User: The target is the bacterial UPF0235 protein UR66_C0005G0007: MRIYARVIARSSRNEIKKMGEGDYKIKVTAPPVDGEANEMLIKILAKYFGVAKNAVNIVGGKSAKIKMIDILK

The starting antibody Fv, numbered sequentially along each chain, is: VH: EVQLVQSGAEVKKPGSSVKVSCKASGYTFKDYYMHWVRQAPGQGLEWIGEIDPEKGKTKYNQKFKDRATLTVDKSTSTAYMELSSLRSEDTAVYYCAREDLDGIIVMLGVWGQGTLVTVSS VL: DIQMTQSPSSVSASVGDRVTITCKASQSIRNFLAWYQQKPGKSPKLLIYKVGNLASGVPSRFSDSGSGTDFTLTISSLQPEDFATYFCQQGFEDYLTFGGGTKVEIK

Reply: All structures and binding outcomes here are predictions from computer-modelled interfaces, not measurements.

User: Is binding preserved with VH Asp102Thr plus VL Asp94Trp?

Reply: No, predicted binding is reduced, so the start remains the incumbent, the best design so far. VH Asp102 only grazes target Met19, while VL Asp94 rests against target Ala64 and Lys65 and hydrogen-bonds to the latter's backbone. The mutant has no reliable pose, and neither mutation can be blamed alone.

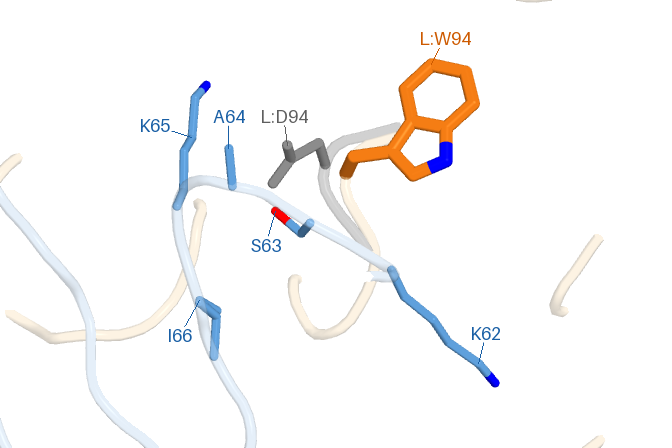
VL Asp94Trp is shown with the old side chain gray, the new one orange, and target residues, including Ala64 and Lys65, blue. These views use one predicted model apiece and draw its polar contacts as dashes; some don't hold up in repeat predictions, and the text doesn't count them.

User: Is VL Phe92Tyr going to bind worse?

Reply: Yes, far worse in the prediction. VL Phe92 lies against target Tyr4. The added hydroxyl may be hard to accommodate there, though the mutant's placement is uncertain.

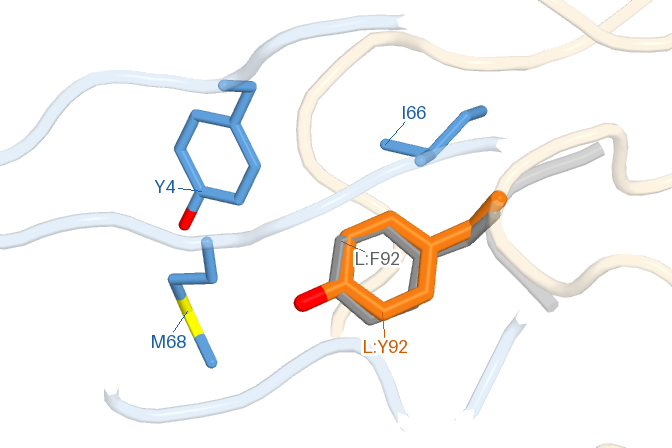
VL Phe92Tyr is shown with target Tyr4, Ile66 and Met68.

User: Classify VL Arg30Gly plus VL Asp94Ser as affinity-enhancing, affinity-reducing or neutral.

Reply: Affinity-reducing, as modelled. VL Arg30 touches target Tyr4, hydrogen-bonds to the Glu21 backbone and forms a salt bridge with Asp23. Glycine removes that side chain, and serine may fit target Ala64 and Lys65 less well. No dependable pose emerges, and either mutation could be responsible.

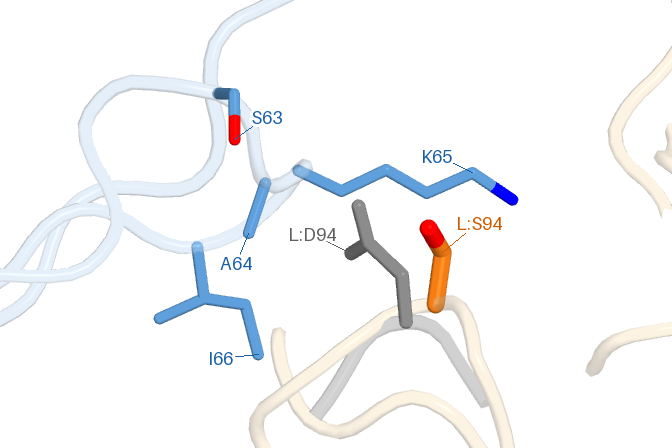
VL Asp94Ser is shown with target Ser63 through Ile66.

User: Does VH Glu99Gln preserve binding?

Reply: No, predicted binding is greatly reduced. VH Glu99 in CDR-H3 forms salt bridges with target Arg6 and Lys65. The mutant's contacts are uncertain, but glutamine is similar in size and neutral, which suggests that the charge matters.

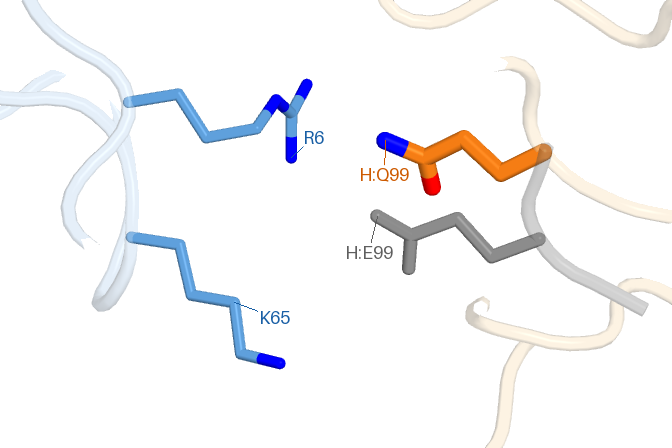
VH Glu99Gln is shown with target Arg6 and Lys65.

User: Does VH Val106Tyr bind worse?

Reply: No, it is predicted to bind about equally, and the incumbent stays. Valine scarcely reaches target Arg6, Lys65 and Ile66. Tyrosine packs against the latter two and hydrogen-bonds to their backbones, but VL Asp94 loses its bond to target Lys65, perhaps cancelling the gain.

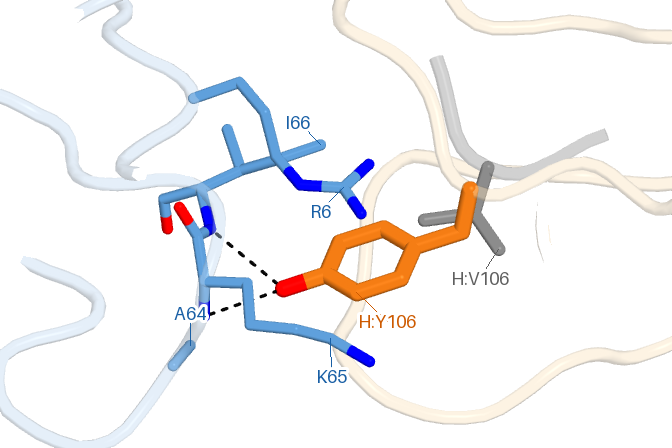
VH Val106Tyr is shown with target Arg6, Lys65 and Ile66.

User: How do you classify VH Leu101Phe plus VL Phe92Trp?

Reply: Strongly affinity-reducing, by prediction. VH Leu101 makes a backbone hydrogen bond to target Lys25, and VL Phe92 contacts target Tyr4. Either larger side chain might crowd the interface, but there is no trustworthy pose to show it.

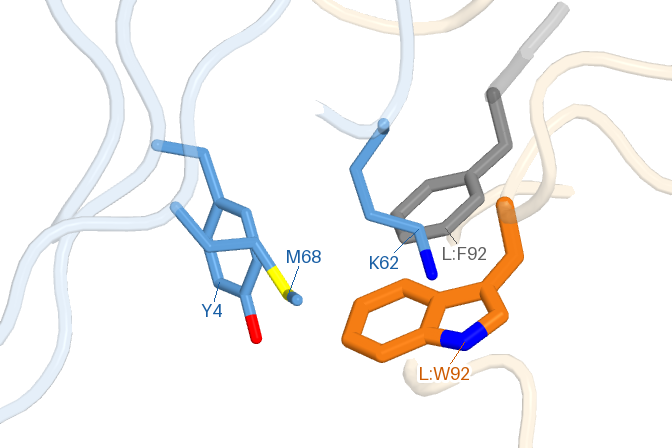
VL Phe92Trp is shown with target Tyr4, Lys62 and Met68.

User: Is binding preserved with VL Phe32His?

Reply: No, computed binding falls sharply. VL Phe32 in CDR-L1 sits against target Tyr4 and Ile66. The smaller, more polar histidine probably suits this hydrophobic patch poorly, though its contacts are unresolved.

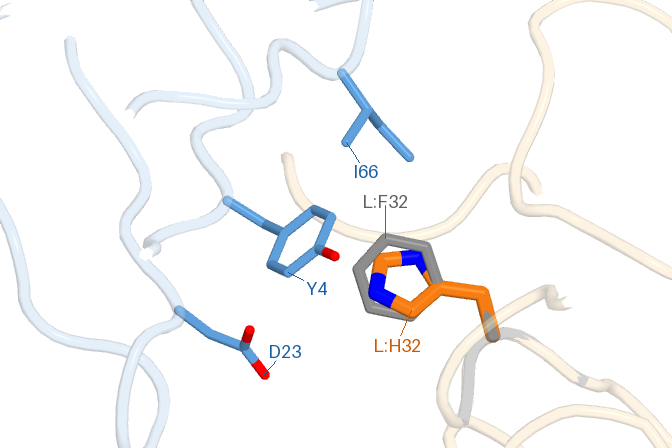
VL Phe32His is overlaid on the incumbent's pose, with target Tyr4, Asp23 and Ile66.

User: Is VH Ile104Asn going to bind worse?

Reply: Yes, it is expected to bind far worse. Isoleucine packs against Tyr4, Arg6 and Asp23 on the target's strands. The mutant cannot be placed reliably, but asparagine plausibly offers too little nonpolar surface.

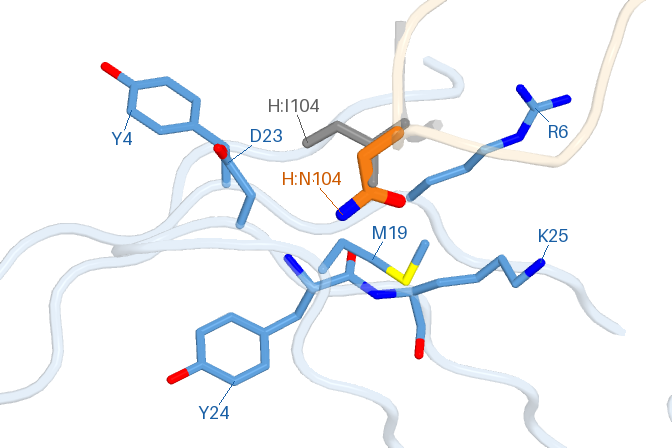
VH Ile104Asn is shown with target Tyr4, Arg6 and Asp23.

User: How does VH Ile105Tyr classify?

Reply: Strongly affinity-reducing in the prediction. VH Ile105 only brushes target Arg6 and Ile66, and the mutant's pose is uncertain, so the contacts do not explain the loss.

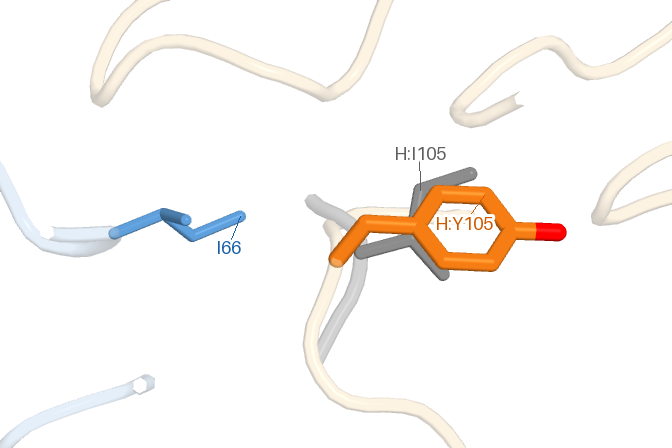
VH Ile105Tyr is shown with target Ile66.

User: Does VH Lys55Asp preserve binding?

Reply: Predicted binding is preserved and improved, making this the new incumbent. Lysine in CDR-H2 puts a positive charge close to Arg10 on a target loop. Aspartate forms a salt bridge with that arginine, and VH Asp52 gains one too. Turning repulsion into attraction likely explains the benefit.

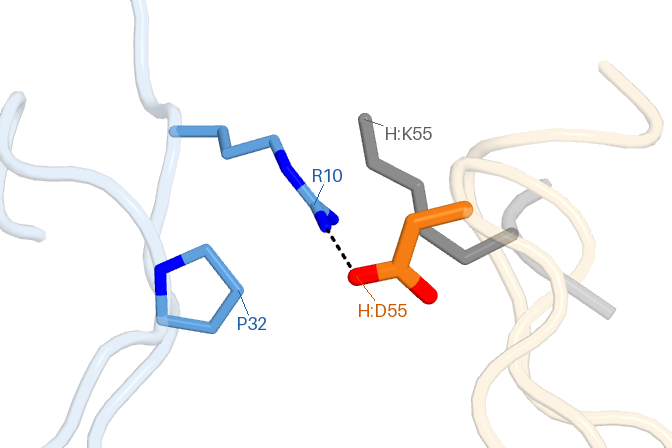
VH Lys55Asp is shown with target Arg10 and Pro32.

User: Does adding VH Val106Leu and VL Phe92Leu make binding worse?

Reply: No, predicted binding is far better, and both join the incumbent. VH Leu106 packs against target Arg6, Lys65 and Ile66, which valine hardly reaches. VL Leu92 keeps the contact with target Tyr4 and adds Ile66. VH Asp100, Gly103 and Ile105 gain backbone hydrogen bonds to target Arg6, while VH Ile104 loses its packing against target Ala5 and Arg6. The leucines may let the loops settle more snugly, but neither earns the credit alone.

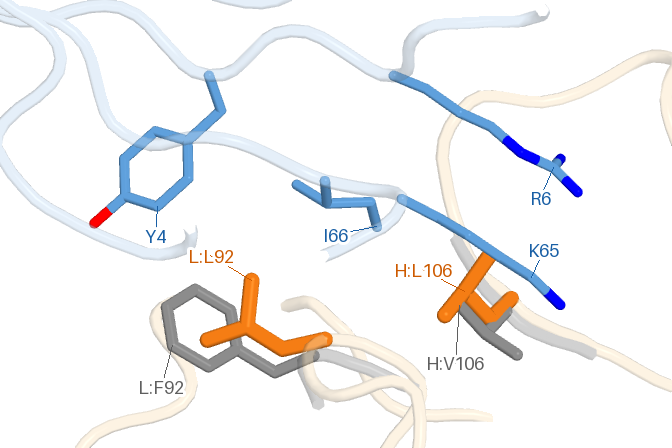
VH Val106Leu and VL Phe92Leu are shown with target Tyr4, Arg6, Lys65 and Ile66.

User: Classify VH Ile104Trp plus VL Leu92Trp.

Reply: Strongly affinity-reducing, as computed. VH Ile104 lies against target Tyr4 and Asp23, and VL Leu92 against target Tyr4 and Ile66. Two tryptophans may overfill this region, though no credible pose confirms that.

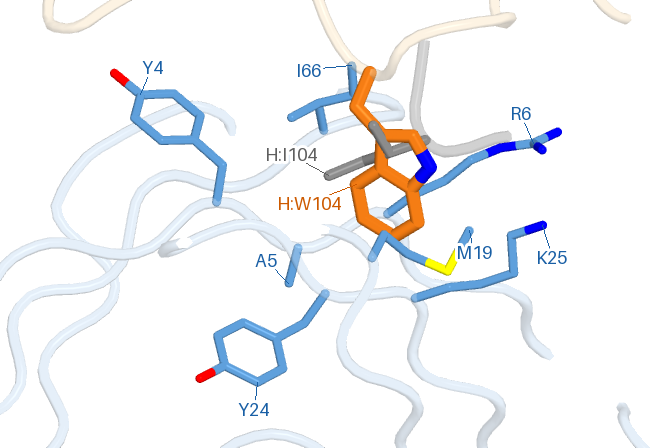
VH Ile104Trp is shown with target Tyr4, Arg6 and Lys25.

User: Is binding preserved with VL Asp94Pro?

Reply: No, it is predicted to drop steeply. Aspartate contacts target Ala64 and Lys65 and hydrogen-bonds to the Lys65 backbone. Proline lacks a polar side chain and may also distort CDR-L3, although the new arrangement is unclear.

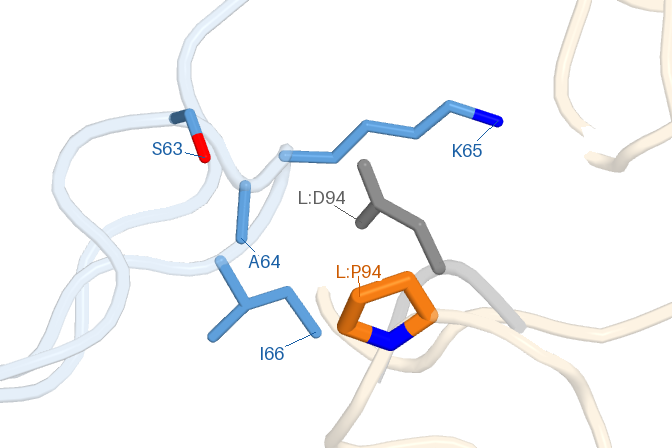
VL Asp94Pro is shown with target Ser63 through Ile66.

User: Is VH Glu50Gln going to bind worse?

Reply: Yes, far worse by prediction. VH Glu50 forms a salt bridge with target Lys65, which neutral glutamine cannot do. The mutant has no dependable pose, but this lysine appears to need both VH Glu50 and Glu99.

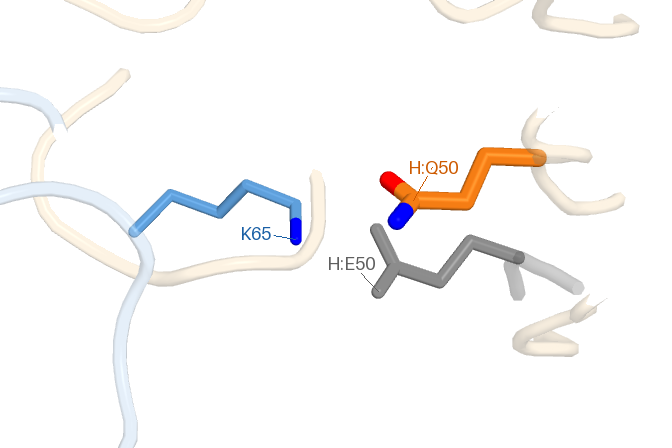
VH Glu50Gln is shown with target Lys65.

User: How do you classify VH Gly103Glu?

Reply: Affinity-enhancing in the prediction, so it becomes the incumbent. Glycine and glutamate both make a backbone hydrogen bond to target Arg6, leaving the gain unexplained by contacts. Extra negative charge may suit this lysine- and arginine-rich surface.

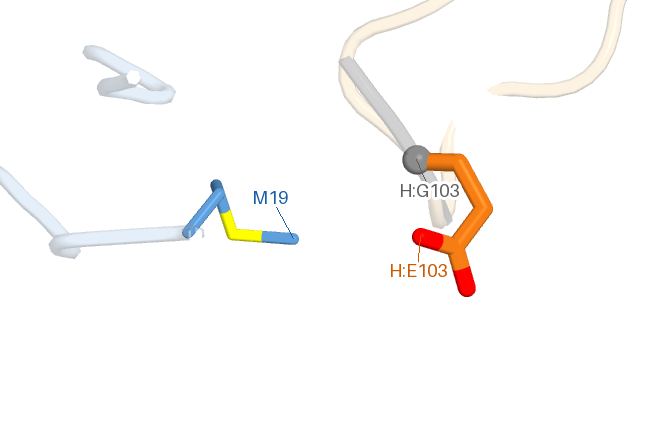
VH Gly103Glu is shown with target Met19.

User: Does VL Arg30Leu preserve binding?

Reply: No, modelled binding is reduced. Leucine still packs against target Tyr4 but gives up the salt bridge to Asp23, and VL Leu92 loses its packing against target Ile66. Hydrophobic contact alone seems not to replace arginine.

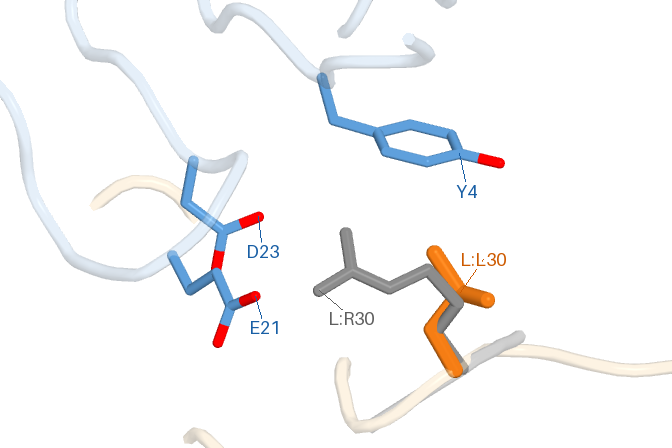
VL Arg30Leu is shown with target Tyr4, Glu21 and Asp23.

User: Does VH Ile105Leu plus VL Phe32Asn bind worse?

Reply: Yes, predicted binding is far worse. VH Ile105 makes a backbone hydrogen bond to target Arg6, and VL Phe32 covers target Tyr4 and Ile66. The new contacts are unknown. Losing the phenyl ring could hurt, as VL Phe32His suggests, but either mutation may contribute.

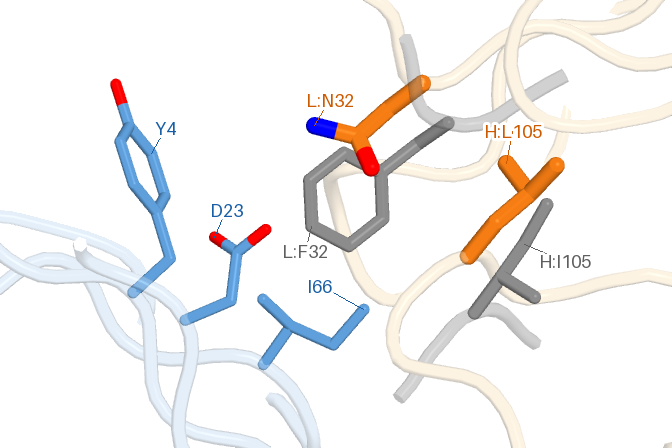
VL Phe32Asn and VH Ile105Leu are shown with target Tyr4, Asp23 and Ile66.

User: Classify VH Ile104Tyr plus VL Arg30Asn.

Reply: Strongly affinity-reducing, as modelled. Both original residues contact target Tyr4 and Asp23. Tyrosine may be too bulky, and asparagine cannot keep arginine's salt bridge, but the pose is uncertain and their effects cannot be separated.

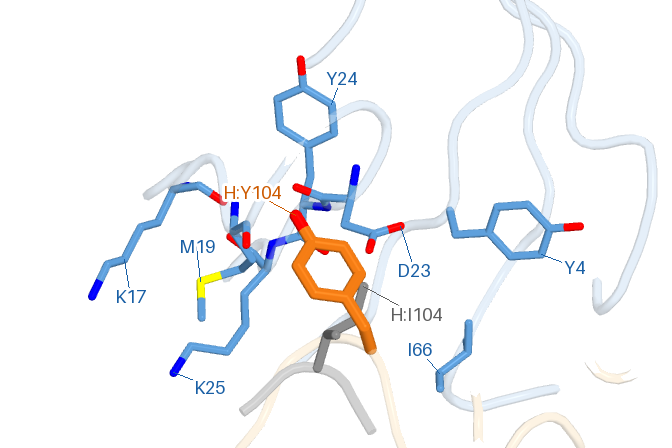
VH Ile104Tyr is overlaid on the incumbent's pose, with target Tyr4, Met19 and Asp23.

User: Which design is best overall?

Reply: The incumbent carrying VH Lys55Asp, Gly103Glu and Val106Leu with VL Phe92Leu. It has a confidently modelled interface and is predicted to bind far better than the start. Its sequence is: VH: EVQLVQSGAEVKKPGSSVKVSCKASGYTFKDYYMHWVRQAPGQGLEWIGEIDPEDGKTKYNQKFKDRATLTVDKSTSTAYMELSSLRSEDTAVYYCAREDLDEIILMLGVWGQGTLVTVSS VL: DIQMTQSPSSVSASVGDRVTITCKASQSIRNFLAWYQQKPGKSPKLLIYKVGNLASGVPSRFSDSGSGTDFTLTISSLQPEDFATYFCQQGLEDYLTFGGGTKVEIK

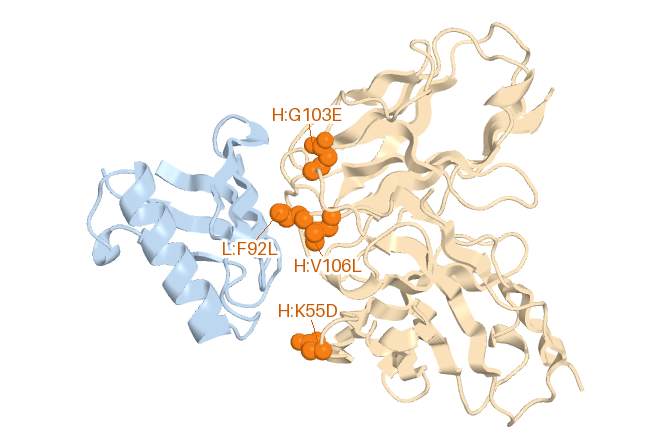
The whole final complex is shown with the target pale blue, the binder pale orange, and side chains that differ from the start as orange spheres.

User: What does this target want from a binder?

Reply: The predictions favor acidic side chains facing its basic ones: VH Glu50 and Glu99 at target Lys65, VH Glu99 also at target Arg6, and VH Asp52 and Asp55 at target Arg10. They also favor VH Glu103, within a CDR-H3 whose backbone bonds to target Arg6, and VL Asp94 against the target's Lys65 backbone. Target Asp23 takes positive partners, VL Arg30 and Lys50.

Around target Tyr4 and Ile66, they favor closely fitting hydrophobic residues: phenylalanine at VL 32, isoleucine at VH 104, and leucines together at VH 106 and VL 92. They argue against neutralizing the salt bridges, putting a positive charge beside target Arg10, making VL 32 or VH 104 polar, placing proline at VL 94, or introducing tyrosine at VL 92 or VH 105. Tryptophan at VL 92 and large aromatics at VH 104 also look unfavorable, though that evidence comes only from double mutants.